Side-chain chemistry of a minibinder against a rubrerythrin-domain protein

A helical surface that mixes hydrocarbon with charge poses two problems at once. A binder must cover the exposed isoleucines and valines, yet leave the neighbouring lysines, arginines and carboxylates with either water or a suitable partner. The site considered here, on a rubrerythrin diiron-binding domain-containing protein from Candidatus Methanosuratincola, is such a surface.

Target sequence: MGILESAYSFLAFYEKKTAEVYEKILPSVKDGTARILISILAIDSRKHSEVFRQLSGKEVPETAPQADVGAVAAEAVKILNEAEGMIGKKPPLEILEGLVRYEKLMNEEYLVEIYSKALDLKQKNGIIKKVLNSIAEDEERHRDFLELALDLEKGNAKQ

The starting binder has 63 residues and forms two helices: SDERVDRLFERFDAKAARILEQIDETESPREKARLKRELRELIESFRDDLDELKALIEAEENQ

Predicted complex (target, then binder):
């Protein structure tokens, strides 16, 4: 109870919001393969949101949780909020570039910090450790897919 | 129990991949809409699958 549950609740919210941002940008993405890659990212983010909801023991908050999440997660949230604000106003390439930075900060750095805290607290539940590892493996794939989607969309913008 | 976590996520991932592939292959807007509904249903059913995860966590705590 306590700090890990608050972090899980935070992640449940932001994974859901990430999925919603990907879903909202999809209609403006022109490359067919890029649309598939972004759809995979959206569904994976919804999967992760449901897992973090279960780990948190609470329903996903309807508004952004205020938690002491540190500078990395705070920067990631700022980037996601900026990207969301660009939807319908900026080219999808600019939005996707922001989302690459968001994914790196939130999922590669903040999630690693959560895993480290679980180990430091002598968490002996191997199921939870396995779940966190599975999500971390997904996040490595997510960056690769998003970068590929960005490159494909740039190729379509040529001519 | 490790295998059960793997199967839980693999079932979801496999179903999602099949539905996304079908969406990519069809040209019919009506069929795309039906397949997108299947994705929503997959997410909703996954909440029930996570009851299995909760049981696995609890069983591990009781060892």
């Amino acid at each position: 109870m306590g700090i890990l549950e608050s972090a899980y609740s935070f992640l449940a919210f932001y994974e859901k919001k990430t999925a919603e941002v990907y879903e909202k940008i999809l209609p403006s993405v022109k490359d067919g393969t890029a649309r598939i890659l972004i759809s995979i990212l959206a569904i994976d983010s919804r999967k992760h949101s449901e897992v973090f909801r279960q780990l948190s023991g609470k329903e996903v908050p309807e508004t952004a949780p205020q938690a002491d999440v540190g500078a990395v997660a705070a920067e990631a949230v700022k980037i996601l909020n900026e990207a969301e604000g660009m939807i319908g106003k900026k080219p999808p390439l600019e939005i996707l570039e922001g989302l690459v930075r968001y994914e790196k900060l939130m999922n590669e750095e903040y999630l690693v910090e959560i895993y480290s805290k679980a180990l430091d607290l002598k968490q002996k539940n191997g199921i939870i450790k396995k779940v966190l590892n599975s999500i971390a493996e997904d996040e490595e794939r997510h960056r690769d897919f998003l970068e590929l989607a960005l490159d494909l969309e740039k190729g379509n913008a040529k001519q | 129990s490790d295998e059960r976590v793997d199967r839980l996520f693999e079932r979801f991932d496999a179903k999602a991949a099949r539905i996304l592939e079908q969406i990519d292959e069809t040209e019919s807007p009506r069929e795309k809409a039906r397949l997108k509904r299947e994705l929503r249903e997959l997410i909703e059913s996954f909440r029930d699958d996570l009851d299995e995860l909760k049981a696995l966590i609890e069983a591990e705590e009781n060892q």

The binder's first helix runs from target Ile127 and Lys130, past Lys47 and Ile43, to Ile36. Its second helix returns past target Glu50, Val51 and Gln54 toward Asn125. Both chains have an isoleucine at position 43, so the two must be kept distinct.

All structures and binding effects described here are computed predictions, not measurements. Each mutant is made from, and compared with, the best design so far, called the incumbent.

1. After F9R+D51A, predicted binding deteriorates sharply. In the starting design, binder Phe9 rests against target Val51 and Ser134, while binder Asp51 only grazes target Gln54. The mutant cannot be placed reliably on the target, so it offers no contacts to compare. Putting a charged guanidinium group where a phenyl ring was packed is a plausible cause, although the two mutations are not separated. Neither is kept.

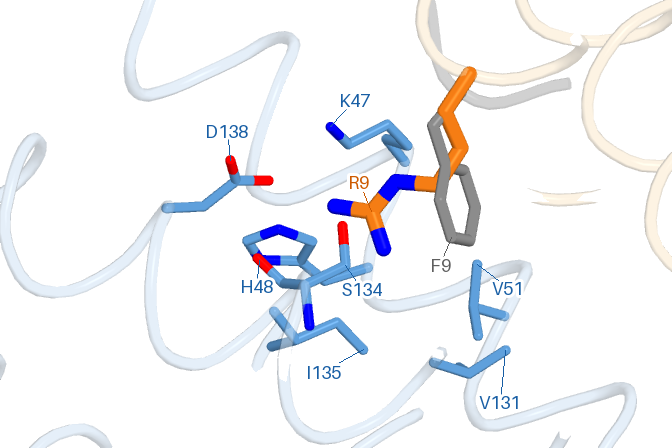
F9R laid onto the incumbent's pose near target Lys47, Val51, Ser134 and Ile135, with the old side chain gray, the new one orange and target residues blue. In every panel, a dashed line is a polar contact in that particular model; the text goes by what most predictions agree on, which may be fewer bonds.

2. Mutant L39I gives approximate parity in predicted affinity. Binder residue 39 lies against target Ile43 as either isomer, and binder Leu20 now reaches that side chain too. This contact appears to tolerate a change in where the hydrocarbon branches. The incumbent keeps Leu39.

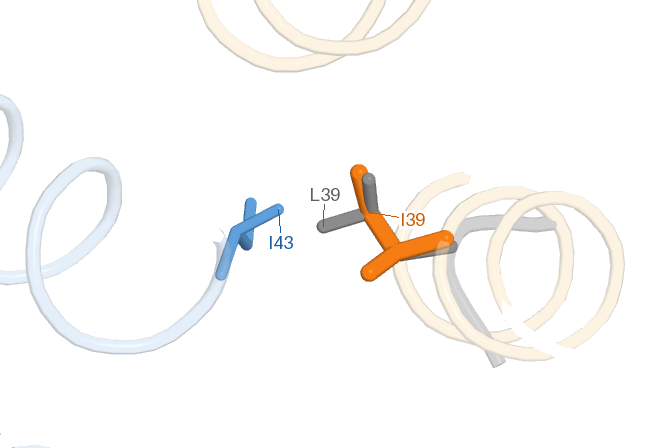
L39I beside target Ile43.

3. With D13I+I57L, the binder is predicted to hold the target about as tightly as the incumbent does. Binder Asp13 originally forms a salt bridge with target Lys47, close to the like charges of Asp44 and Asp138. Binder Ile57 touches target Ile127 and Ile128 and makes a backbone hydrogen bond to Asn125. The mutant adopts a different pose, with Ile13 against target Ile3 and Leu57 just brushing target Leu121. The tie therefore says little about either mutation at the original site, and neither is retained.

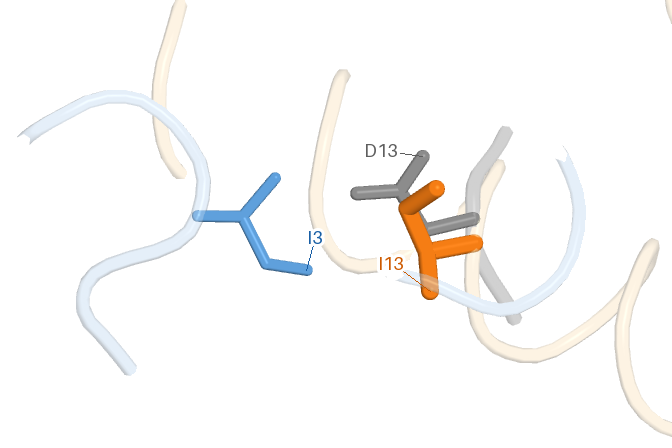
D13I beside target Ile3, with the incumbent laid onto the mutant's pose.

4. For mutant I43M+L56I, predicted affinity decreases relative to the incumbent. Binder Ile43 scarcely reaches the target, whereas Met43 settles against target Ile43 and Arg46. Binder Leu56 touches target Ile127, but Ile56 finds no lasting partner, and nearby binder residues Leu53, Ile57 and Glu60 also lose contacts. A β-branched side chain may fit this end of the helix poorly, though this pair alone cannot assign the blame. The starting design stands.

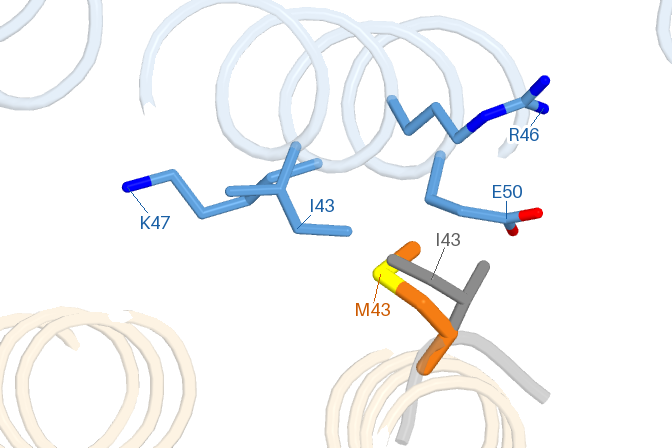
I43M in the double mutant, with target Ile43, Arg46, Lys47 and Glu50.

5. The thing to know about I43M alone is that it leaves the predicted interaction essentially unchanged. Met43 again meets target Ile43 and Arg46, and binder Phe9 and Leu20 gain contacts, while binder Val5, Leu50 and Leu53 lose some. These changes may offset one another. The comparison points to L56I as the liability in mutant 4, at least alongside Met43. The incumbent is unchanged.

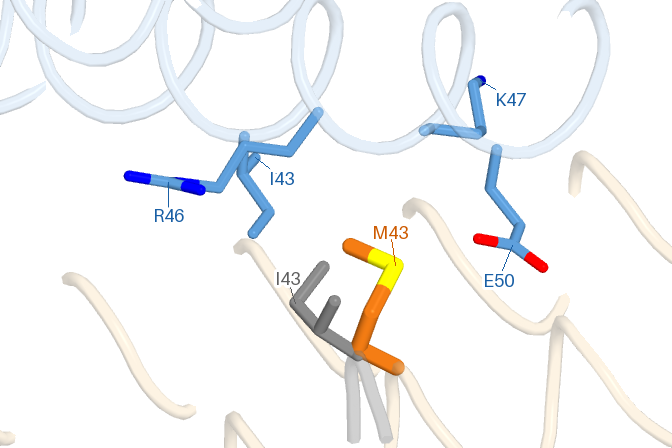
I43M as a single mutation, with target Ile43, Arg46, Lys47 and Glu50.

6. After F12W+L50M, modelled binding deteriorates greatly. In the incumbent, Phe12 covers target Ile43 and Lys47, and Leu50 lies against target Glu50 and Val51, with a backbone hydrogen bond to Gln54. No dependable arrangement emerges for the mutant. The larger indole may crowd the centre of the interface, or flexible methionine may replace leucine poorly, but the effects cannot be separated. Both mutations are discarded.

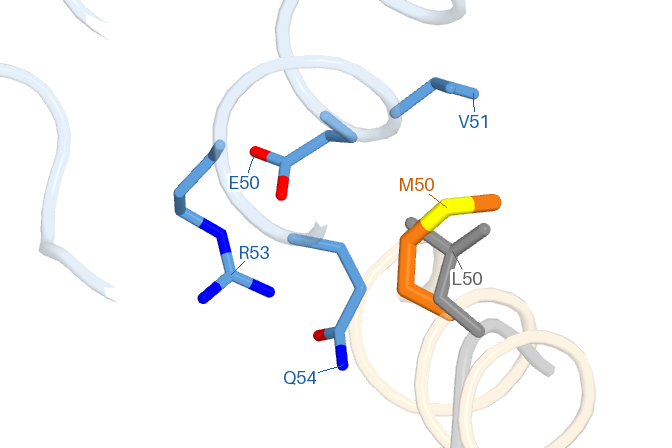
L50M near target Glu50, Val51, Arg53 and Gln54.

7. Mutant I43V yields near parity in predicted affinity. Although smaller than isoleucine, binder Val43 makes contact with target Arg46 and Glu50, which the original residue only skims. Isoleucine, methionine and valine thus fare alike, suggesting that this position accepts nonpolar side chains of several shapes. Valine is not adopted.

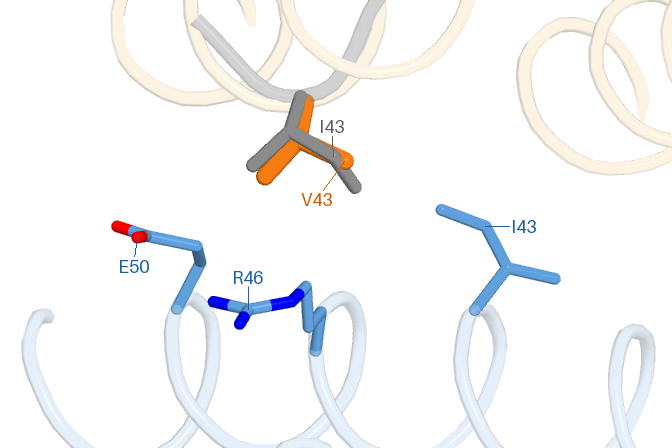
I43V near target Ile43, Arg46 and Glu50.

8. With E61Y, the binder is predicted to hold the target far more loosely. Binder Glu61 sits near the end of the second helix, in marginal contact with target Asn125, and the mutant has no well-defined placement. So slight a contact does not explain so large a loss. Glu61 stays.

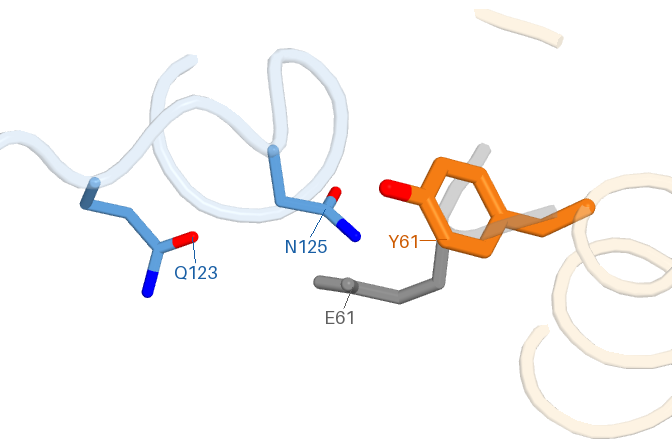
E61Y laid onto the incumbent's pose, near target Gln123 and Asn125.

9. For mutant D24E+I43M, predicted affinity increases greatly relative to the incumbent. Binder Asp24, late in the first helix, touches only target Ile36. Glu24, longer by one methylene group, lies against target Gly32, Arg35 and Ile36 and forms a salt bridge with Arg35. Met43 packs as before, and binder Asp13 gains a salt bridge with target Arg141. Since I43M alone makes little difference, the gain points to D24E, possibly in cooperation with Met43. The likely reason is reach: the same charge now extends to a partner. Binder Val5 and Leu56 lose contact with target Ile127, so the loss of that Leu56 contact is unlikely to explain mutant 4 by itself. This double mutant becomes the incumbent.

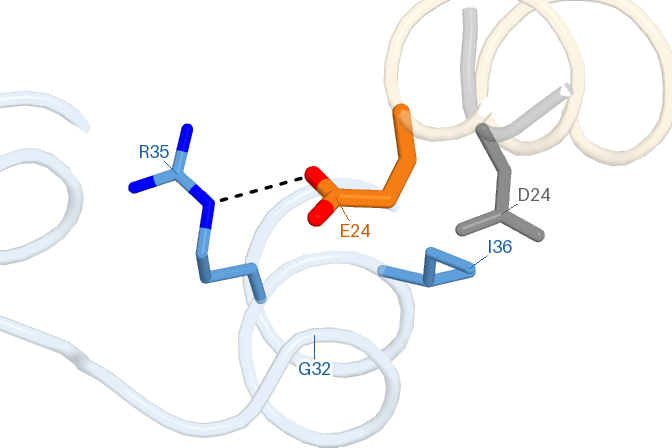
D24E with target Gly32, Arg35 and Ile36.

10. The thing to know about V5L is that it weakens the predicted interaction. Binder residue 5 touches target Lys130 and Val131 in both designs. Elsewhere, binder Leu53, Leu56 and Glu60 recover packing, but binder Phe9 loses target Lys47 and Ile135, and Glu60 loses a hydrogen bond to the backbone of target Ile127. The larger leucine may subtly change how the first helix sits. Val5 is retained.

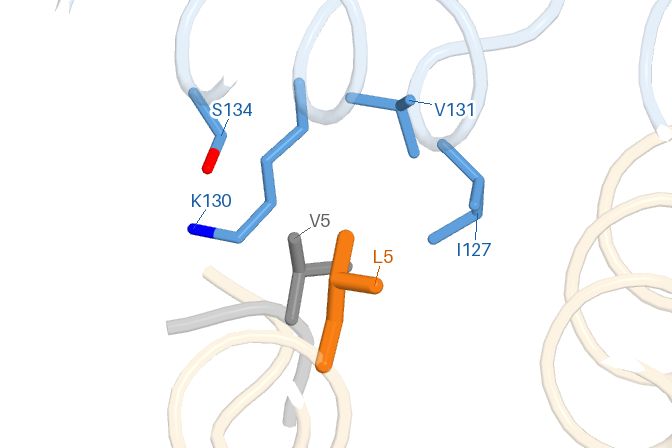
V5L among target Ile127, Lys130, Val131 and Ser134.

11. After D51S, predicted binding improves. Binder Asp51, on the second helix, hardly meets target Gln54, whereas Ser51 makes a backbone hydrogen bond to it. Because the bond involves the backbone, the small neutral side chain may help indirectly, by easing the approach. Other contacts adjust as well: binder Met43 reaches target Lys47, and binder Asp6 exchanges its salt bridge with target Lys130 for a hydrogen bond to Ser134, moving near the like charge of target Glu137. D51S joins D24E and I43M in the incumbent.

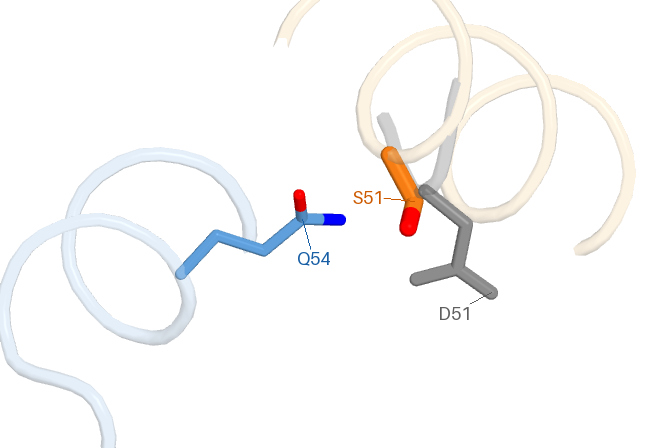
D51S beside target Gln54.

12. Mutant S1H+L20M brings a large loss of predicted affinity. The binder's terminal Ser1 only brushes target Lys130, and His1 has no persistent contact. Binder Met20 covers target Ser39, Ile40 and Ile43, just as Leu20 does. These contacts do not account for the loss, nor show which mutation causes it. Both are dropped.

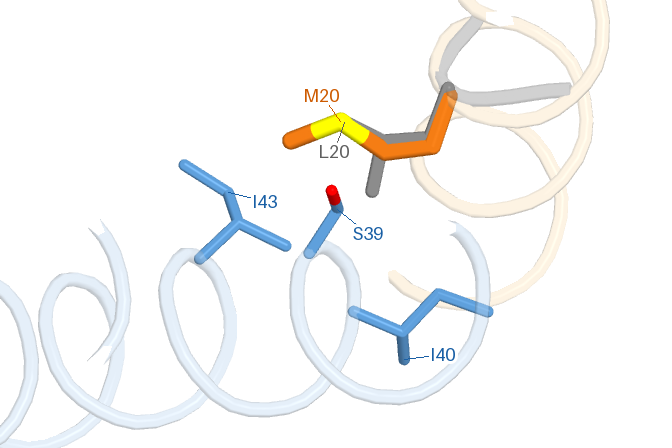
L20M with target Ser39, Ile40 and Ile43.

13. With R47W, the binder is expected to hold the target more loosely. Binder Arg47, although near target Arg53, forms a salt bridge with target Glu50 and a backbone hydrogen bond to Gln54. The mutant docks differently, placing Trp47 against target Tyr110, Glu113, Ile114 and Lys117. An indole cannot replace the ion pair, which may help hold the original pose. Arg47 stays.

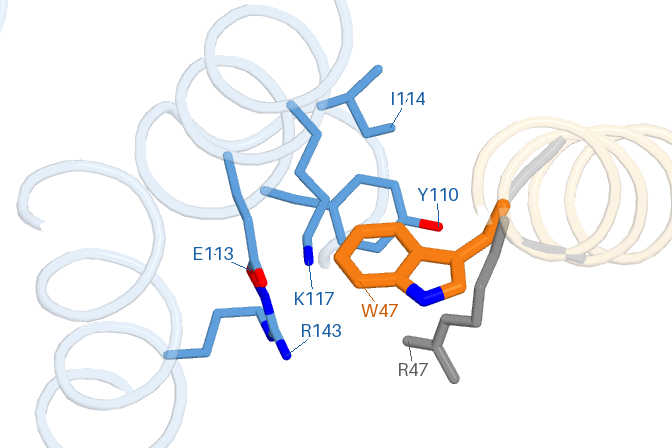
R47W near target Tyr110, Glu113, Ile114 and Lys117, with the incumbent laid onto the mutant's pose.

14. For mutant F9Y, predicted affinity falls far below that of the incumbent. Binder Phe9 is by now surrounded by target Lys47, Val51, Ser134 and Ile135. Tyr9 appears in another pose, against target Ile3, Leu4 and Tyr115, with a hydrogen bond to the last. The original niche probably lacks the room or a polar partner for a hydroxyl group. This reading also fits mutant 1, where the replacement is longer and charged. Phe9 is retained.

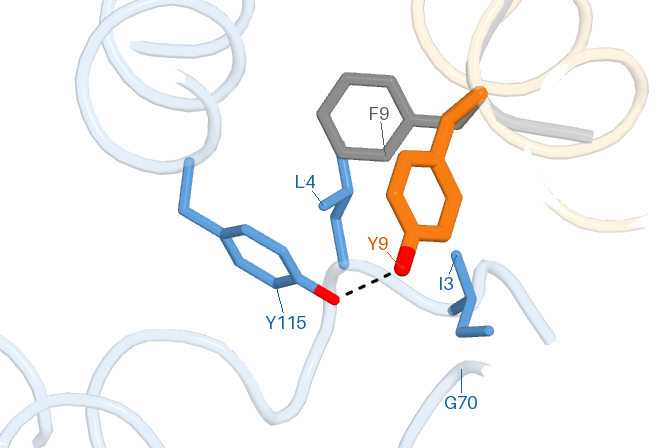
F9Y near target Ile3, Leu4 and Tyr115, with the incumbent laid onto the mutant's pose.

15. The thing to know about E21Y+R47I is that it greatly weakens the predicted interaction. In the incumbent, Glu21 touches target Ile36 and Arg47 pairs with target Glu50, but neither replacement keeps a steady contact. The pose shifts, separating binder Phe9, Ala16 and Glu24 from target Val51, Ile43 and Gly32, respectively. Loss of the Arg47 salt bridge would fit both this result and mutant 13, though E21Y may contribute. Neither mutation is kept.

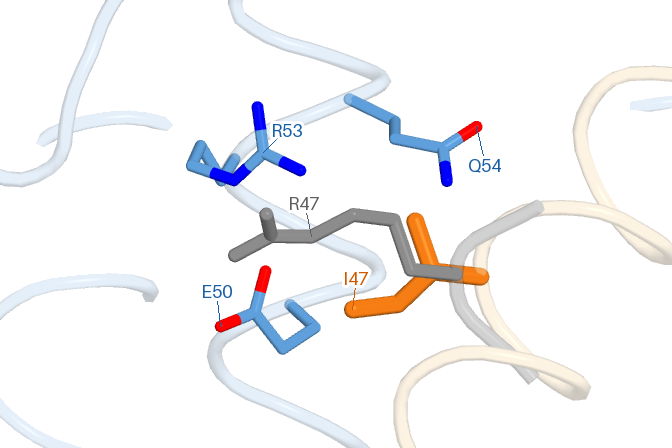
R47I near target Glu50, Arg53 and Gln54.

16. After D2P, computed binding deteriorates. Binder Asp2, at the start of the first helix, rests against target Lys130, whereas Pro2 only grazes Lys130 and Ile127. Binder Asp6 returns from target Ser134 to Lys130, and binder Phe9 loses target Val51. Proline removes a negative charge beside the lysine and constrains the backbone, either of which could alter the seating of the helix. Asp2 stays.

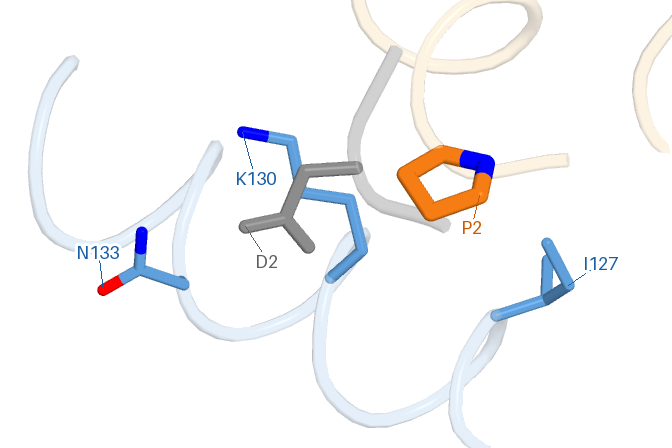
D2P near target Ile127, Lys130 and Asn133.

The best design overall is mutant 11, which carries D24E+I43M+D51S and is predicted to bind far better than the starting design. Its sequence is: SDERVDRLFERFDAKAARILEQIEETESPREKARLKRELRELMESFRDDLSELKALIEAEENQ

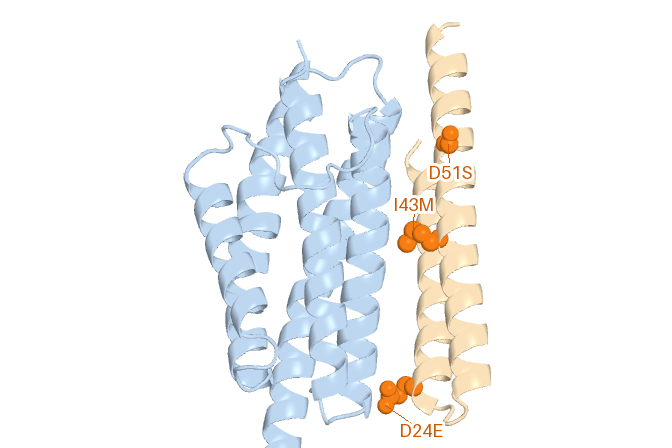
The whole final complex, with the target pale blue, the binder pale orange and the side chains changed by D24E+I43M+D51S shown as orange spheres.

For this target, the predictions favor a nonpolar centre flanked by well-placed polar groups. Binder Phe9, Phe12, Phe46 and Leu50 cover the region around target Lys47 and Val51, while binder Ala16, Leu20, Leu39 and Met43 gather around target Ile43. Binder position 9 does best with an unsubstituted phenyl ring, and position 5 with valine rather than leucine. Position 39 accepts leucine or isoleucine, and position 43 accepts isoleucine, valine or methionine.

Around this centre, the favored binder has Glu24 long enough to reach target Arg35, Arg47 opposite target Glu50, a small neutral Ser51 beside target Gln54, and Asp2 beside target Lys130. Its Asp13 pairs with target Lys47 and Arg141, though no mutant shows this to be essential.

The predictions discourage polar additions at binder position 9, hydrophobic replacements for Arg47, proline at position 2, tyrosine at position 61 and probably isoleucine at position 56. F12W+L50M and S1H+L20M are disfavored as pairs, with their individual effects unresolved.